# Fitting a minibinder to a GAK system XXXCH domain

An aspartate on an exposed helix, with two more acidic residues a turn away, is the most distinctive residue of this site. The target is a GAK system XXXCH domain-containing protein from Desulfovibrionales, possibly a single domain of it, and the binder is an 83-residue minibinder. Every structure and outcome here is a computed prediction, with no laboratory measurement behind it.

Target sequence: MHLKKVKSSMEPLFERMKTGVADGELPSHDDVSQFVRLCRQMYDFAEEEWLMEAEDFLHLANQLSRAVKNGELPEVVQLVDSLEDACAYCHRTFRD

Starting binder: MKALKEYLRRNFGPYGPIFEKLFERAARVKNGESEEEIEEIMKEFEELAARSGEISPEQRRHLVSFFYHFVRRVLRKQEKERR

Predicted starting complex, target first:
Amino acid sequence: MHLKKVKSSMEPLFERMKTGVADGELPSHDDVSQFVRLCRQMYDFAEEEWLMEAEDFLHLANQLSRAVKNGELPEVVQLVDSLEDACAYCHRTFRD
Amino acid sequence: MKALKEYLRRNFGPYGPIFEKLFERAARVKNGESEEEIEEIMKEFEELAARSGEISPEQRRHLVSFFYHFVRRVLRKQEKERR
């Protein structure tokens, strides 16, 4: 699977997560599980110049999965913010 | 709002419904004069948390941080919908 395909598959999942938390809802377990799998694939594709950022992103995604399983909505909302900020940083720094 | 209401009721007992009202107000804030309205809601939230004698200072800081991040999500959603 190409990195571009992985990133495009992640976008709708993350958008649903952002919309859901803005409505006071937890992301679905299925969406989060798929998001983590795609984050792991992205990490596996990571080149040396952005490997550390990809690893940090995967760690955040794993934390999100645990928070969703535990029903910890405050942590979920904070992690969605952290993931969004991490995405913005990588786009500015490494330009796909 | 279901998961948010359940979380508040589970963790803050009789204060949960009162905090729910403030979250609901924040969720309905429109972009127009949203900064001033959000500041007013934040002040009410902090006052309520401070007066709730059974809420520890640590829990208060956690709840205020949660509210801030929730508001951030609501405002970003509204900004996206306006395009």

That aspartate is Asp81, which joins target Glu84 and Asp85 in facing arginines on binder helix 4. The same helix lays nonpolar side chains against target Ala22, Leu73 and Pro74, while the binder's N-terminus forms backbone hydrogen bonds with target Asp23, Gly24 and Glu25. All edits are to the binder, and each mutant is compared with the working design, the best so far.

## 1. F66Y and R73H

This mutant ranks far worse, with no reliable bound position. On binder helix 4, Phe66 rests on target Leu73 and Pro74, and Arg73 forms salt bridges with target Asp81 and Glu84. A hydroxyl may suit the nonpolar patch poorly, and histidine offers less reach and charge.

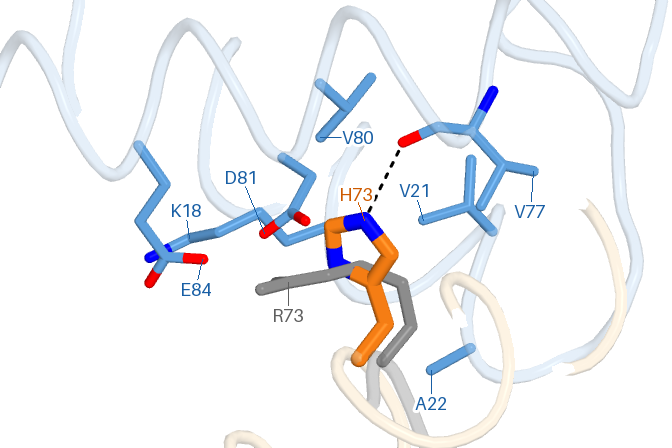
R73H near target Ala22, Asp81 and Glu84, with the old side chain gray, the new one orange and target residues blue. Here and below, any dashes link polar atoms that lie close in one sampled model; the text follows the consensus of the predictions, so the two can differ.

## 2. R10Y and R76I

The pair is predicted to be neutral and is not kept. Binder position 10, in helix 1, goes from grazing the target to making no lasting contact. Ile76 gives up arginine's salt bridge with target Glu84, which seems dispensable here, perhaps because binder Arg73 also pairs with that glutamate.

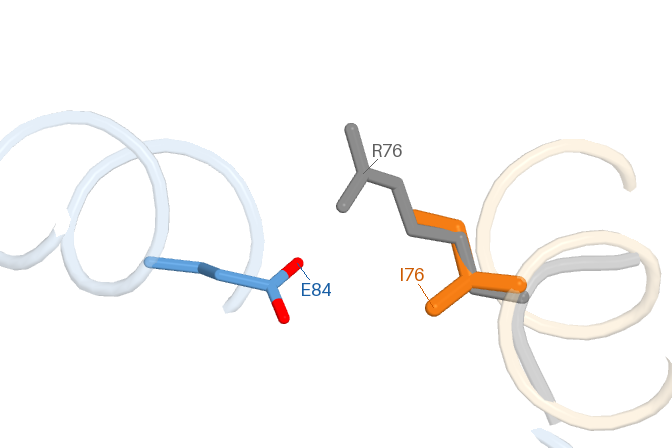
R76I beside target Glu84.

## 3. A27K, R73V and K80R

The modelled interaction gets stronger, and this becomes the working design. On binder helix 2, Lys27 makes a new salt bridge with target Asp23. Val73 gives up arginine's salt bridges but keeps nonpolar contact with target Val21 and Ala22. The acids find other partners: binder Arg80 reaches target Glu84 as well as Glu15, and binder Arg76 gains target Asp81 and Asp85. Although binder Ala3 loses its hydrogen bond to target Gly24, the rearrangement appears favorable overall. No single edit can take the credit.

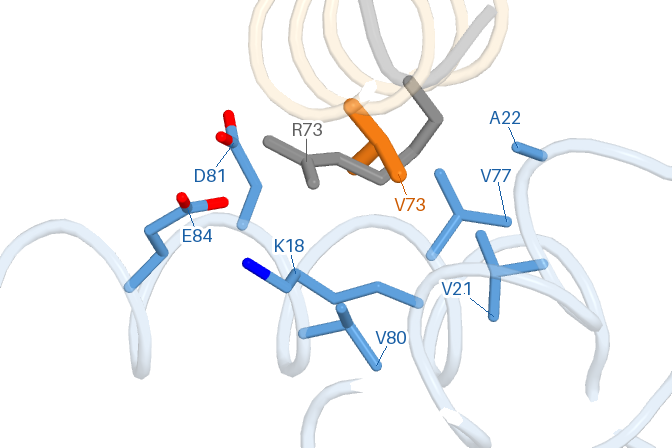
R73V among target Val21, Ala22, Asp81 and Glu84.

## 4. Y7E, H69N and F70P

These edits are expected to hurt severely, leaving the binder's placement uncertain. They remove binder rings from target Pro74, Gln78 and Ala22, respectively, and His69 also supplies a hydrogen bond to target Asp81. Proline may additionally distort helix 4.

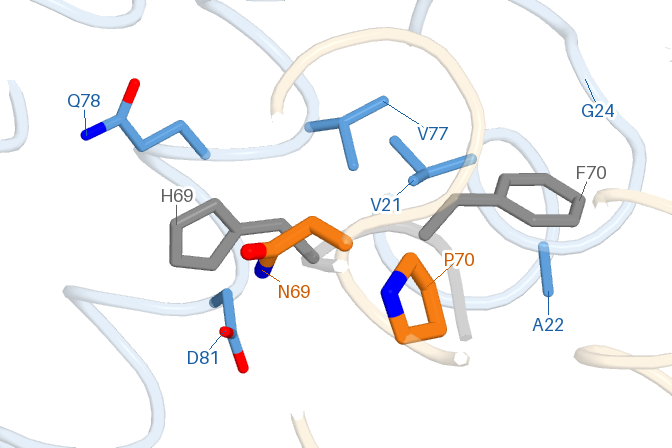
H69N and F70P laid onto the earlier pose, near target Ala22, Gln78 and Asp81.

## 5. K2R, A3S and R76V

The mutant ranks worse. Val76 still touches target Glu84 but cannot form salt bridges. That may cost more than in mutant 2, since position 76 now also serves target Asp81 and Asp85. The binder's N-terminus changes too: Ser3 remains peripheral, Arg2 switches its backbone bond from target Glu25 to Leu26, and Met1 loses its hydrogen bonds. Binder Lys27 also loses its salt bridge.

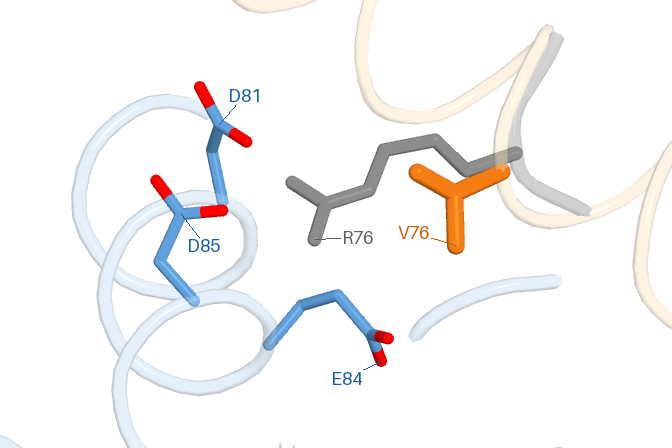
R76V facing target Asp81, Glu84 and Asp85.

## 6. Y7V and R72L

Together these are predicted to destabilize the complex greatly. Binder Val7 still meets target Pro74, with a smaller side chain. Leu72 only brushes target Asp81, whereas arginine pairs with both Asp81 and Asp85. Lost charge pairing is a plausible cause, though the missing ring may contribute.

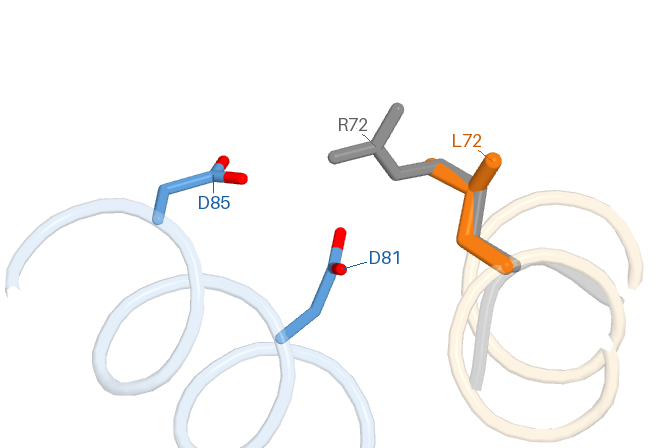
R72L opposite target Asp81 and Asp85.

## 7. A3E and K27F

Here the modelled interaction gets weaker. Binder Glu3 gains contact with the target loop but brings a negative charge close to its Glu25. Binder Phe27 lies against target Asp23 without lysine's salt bridge. Both edits plausibly worsen the electrostatic match.

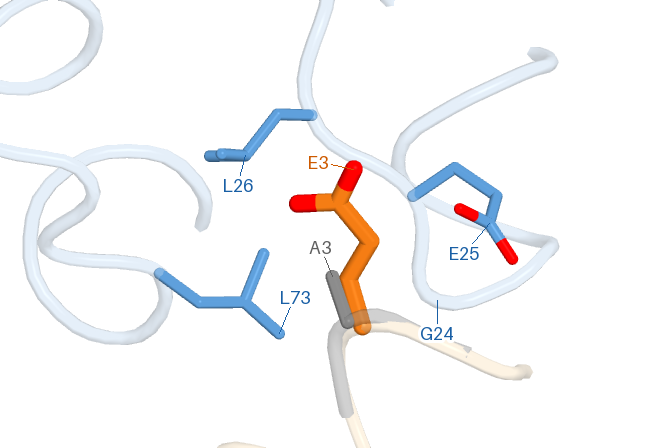
A3E beside target Gly24, Glu25 and Leu26.

## 8. A3V and Y7F

The predicted effect is strongly deleterious, and no convincing complex emerges. In binder helix 1, Ala3 skims the target loop and Tyr7 rests on target Pro74. Adding a branch to one and removing a hydroxyl from the other are modest changes, and the contacts do not explain the result.

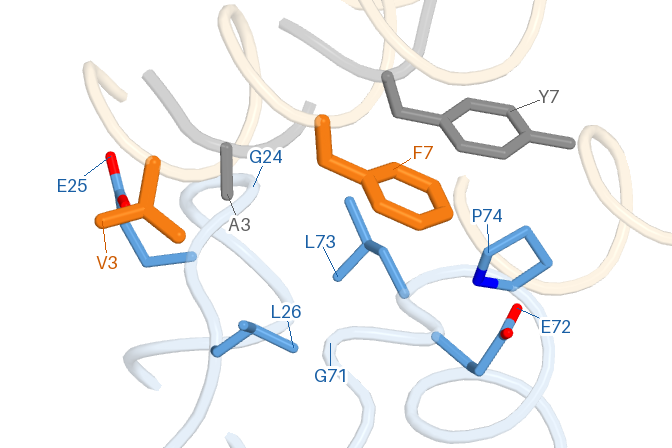
A3V and Y7F laid onto the earlier pose, near target Glu25, Leu73 and Pro74.

## 9. K27A and F66I

This combination ranks worse. Binder Ala27 forfeits the salt bridge to target Asp23. Binder Ile66 reaches only target Pro74, while phenylalanine also covers Leu73 and Val77, suggesting that this patch favors a broad ring.

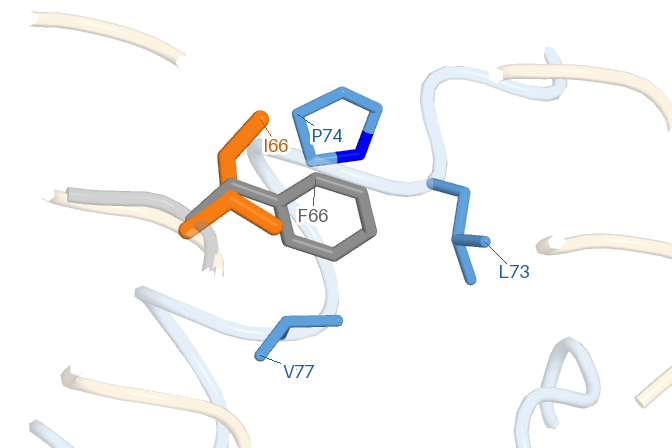
F66I against target Leu73, Pro74 and Val77.

## 10. K27A and K77R

The ranking is essentially unchanged, so the working design stays. Binder position 27 again lets go of target Asp23, but Arg77, on helix 4, takes up that salt bridge and shifts its packing from target Thr19 to Ala22. The aspartate may accept a positive partner from either helix.

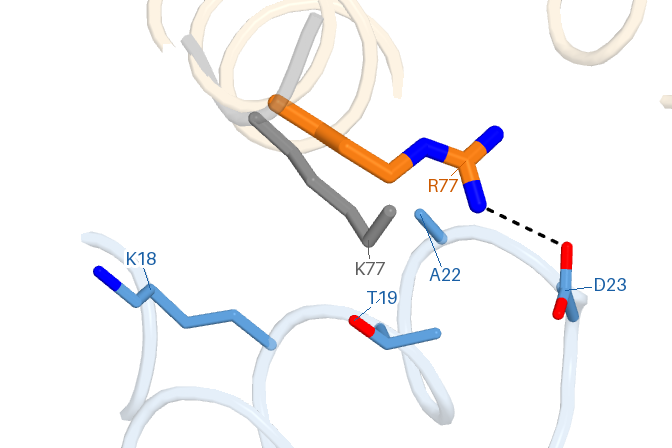
K77R near target Thr19, Ala22 and Asp23.

## 11. M1Y, L4T and V74W

The trio is expected to hurt badly, and the binder finds no dependable pose. Binder Met1 bonds through its backbone, so its side chain's role is unclear. Thr4 offers less nonpolar surface than leucine to target Gly24 and Leu73, and tryptophan may be too bulky where binder Val74 meets target Ala22.

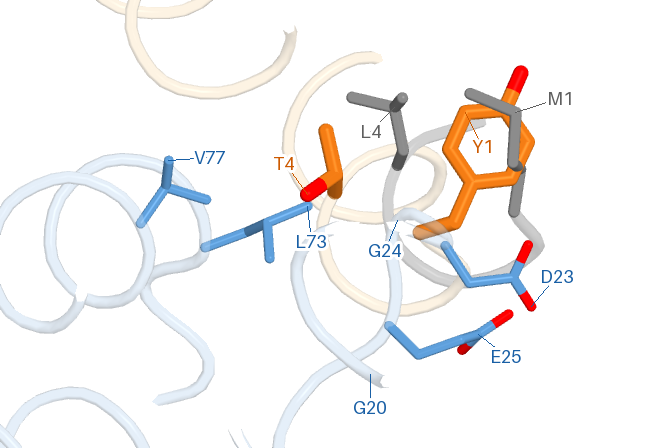
L4T and M1Y laid onto the earlier pose, near target Asp23, Gly24, Glu25 and Leu73.

## 12. F70V, V74W and R80K

This mutant ranks far worse, with an unresolved binding mode. Binder Lys80 is compatible with a bound pose in the starting design, so suspicion falls on positions 70 and 74. Both contact target Ala22, and shrinking one while enlarging the other probably spoils the fit.

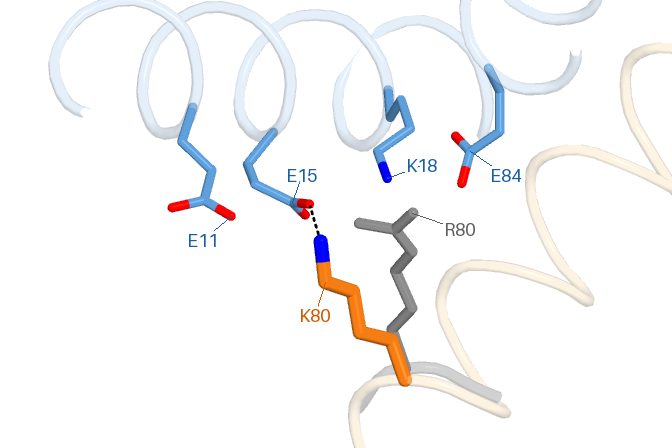
R80K near target Glu15, Lys18 and Glu84.

## 13. A3Y, V73R and V74D

The modelled interaction gets much weaker. Binder Tyr3 gains packing on the target loop and a hydrogen bond to the backbone of target Gly71. However, binder Arg73 returns without its original salt bridges, and Asp74 loses contact with target Ala22. A carboxylate probably suits that nonpolar spot poorly.

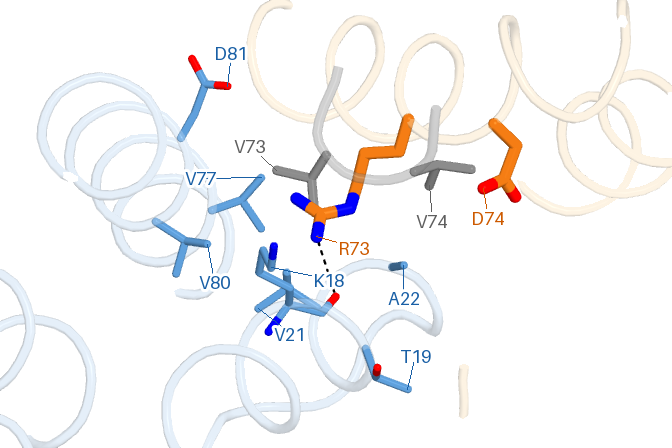
V73R and V74D near target Val21, Ala22 and Asp81.

## 14. F66L and F70I

A large destabilization of the complex is predicted, and the binder's position becomes doubtful. Both new side chains are hydrophobic, yet they may lack the breadth with which binder Phe66 covers target Leu73, Pro74 and Val77 and binder Phe70 meets target Ala22.

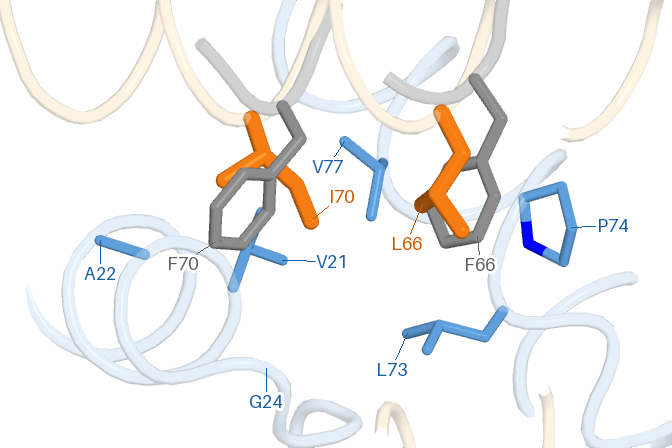
F66L and F70I laid onto the earlier pose, near target Ala22, Leu73, Pro74 and Val77.

## 15. L4I and E35P

These edits are predicted to be beneficial and enter the working design. Binder Ile4 keeps leucine's backbone bond to target Gly24 and its packing on Gly24 and Leu73. Binder Ala3 regains its hydrogen bond to target Gly24, and binder Lys77 returns to target Ala22. Position 35, in helix 3, stays clear of the target. Better seating of the N-terminus may explain the gain, but either edit could be responsible.

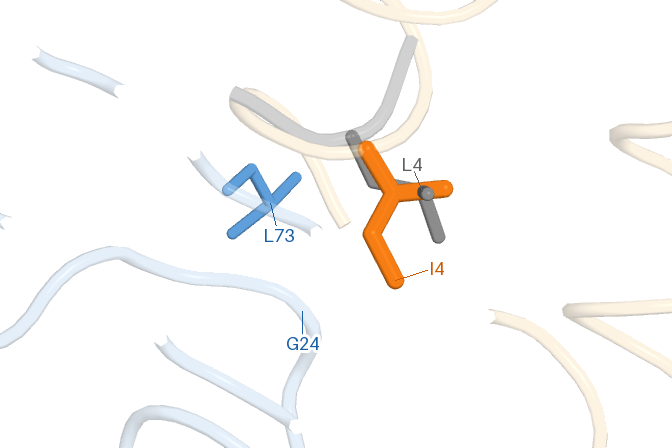
L4I against target Gly24 and Leu73.

## 16. K2R, R72H and R80N

The mutant ranks worse. Binder Arg2 keeps its backbone bond to target Glu25. On helix 4, His72 and Asn80 hydrogen-bond to target Asp81 and Glu84, respectively, but the arginines' salt bridges disappear. Shorter, largely neutral side chains seem a poorer match for this acidic surface.

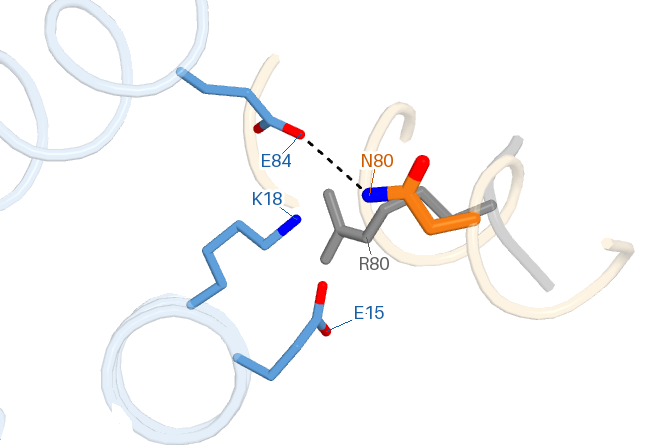
R80N near target Glu15, Lys18 and Glu84.

## 17. F66K and F70Y

The pair is predicted to be highly deleterious, with no trustworthy bound arrangement. Binder Lys66 would bring a charge to the nonpolar patch around target Leu73, and binder Tyr70 would add a hydroxyl near target Ala22. Either could be costly to bury.

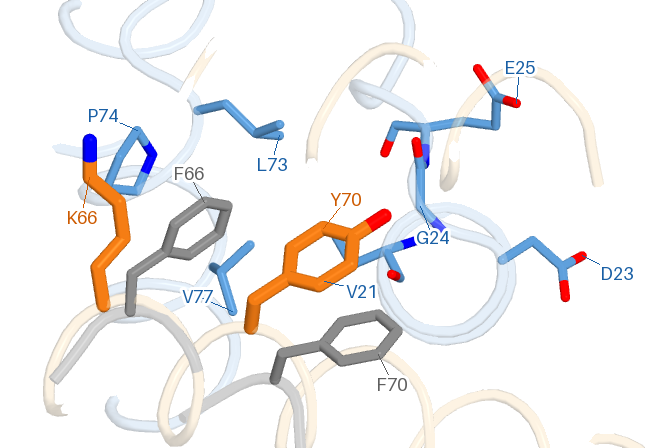
F66K and F70Y laid onto the earlier pose, near target Val21, Leu73, Pro74 and Val77.

## 18. F45L and R76K

This mutant ranks better and becomes the working design. Binder Lys76 retains salt bridges with target Asp81 and Asp85 and a hydrogen bond to the Asp81 backbone, while touching Glu84 without pairing with it. Position 45, in binder helix 3, contacts the target neither before nor after, though it could alter internal packing. The contacts leave the gain unexplained.

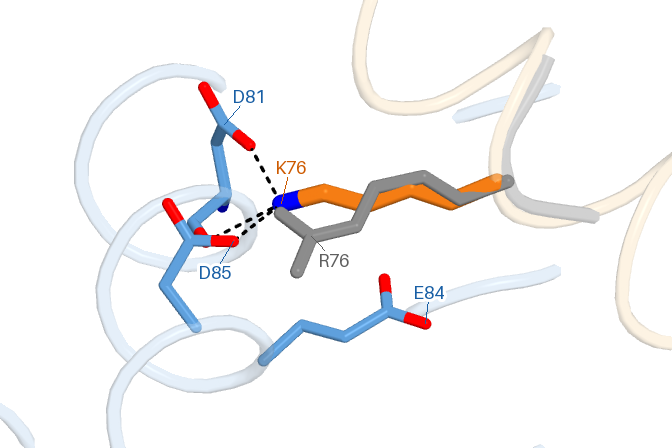
R76K facing target Asp81, Glu84 and Asp85.

## What the target wants from a binder

Mutant 18 is the best overall, ranking far better than the start, and its interface is predicted with confidence. It carries L4I, A27K, E35P, F45L, R73V, R76K and K80R.

Final binder: MKAIKEYLRRNFGPYGPIFEKLFERAKRVKNGESPEEIEEIMKELEELAARSGEISPEQRRHLVSFFYHFVRVVLKKQERERR

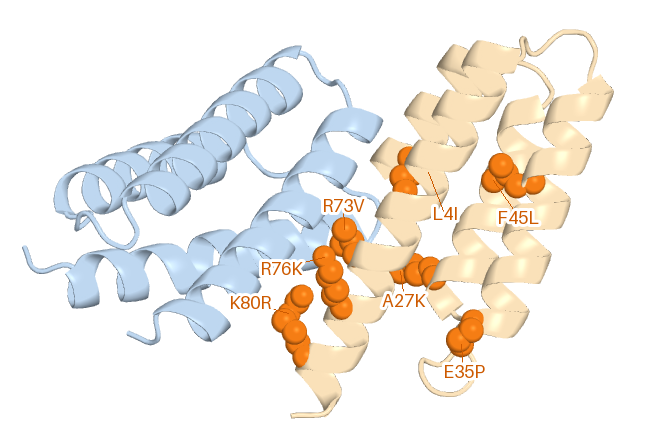
The final complex, with the target pale blue, the binder pale orange and side chains that differ from the start as orange spheres.

Because the edits come in groups, each positional preference is an inference. The predictions favor a nonpolar center: phenylalanines at binder positions 66 and 70 and valines at 73 and 74, covering target Val21, Ala22, Leu73, Pro74 and Val77. Beside these, they favor keeping binder Tyr7 on target Pro74 and binder His69 bonded to target Asp81.

Around that center, they favor long, positive binder side chains: Arg72 and Lys76 for target Asp81 and Asp85, Arg80 for target Glu15 and Glu84, and Lys27 or Arg77 for target Asp23. At the N-terminus, binder Ala3 and Ile4 suit close backbone pairing with target Gly24.

The predictions argue against replacing the binder's interface rings, putting bulk or charge at position 74, placing an acid beside target Glu25, and removing the positive partners of target Asp81 and Asp85.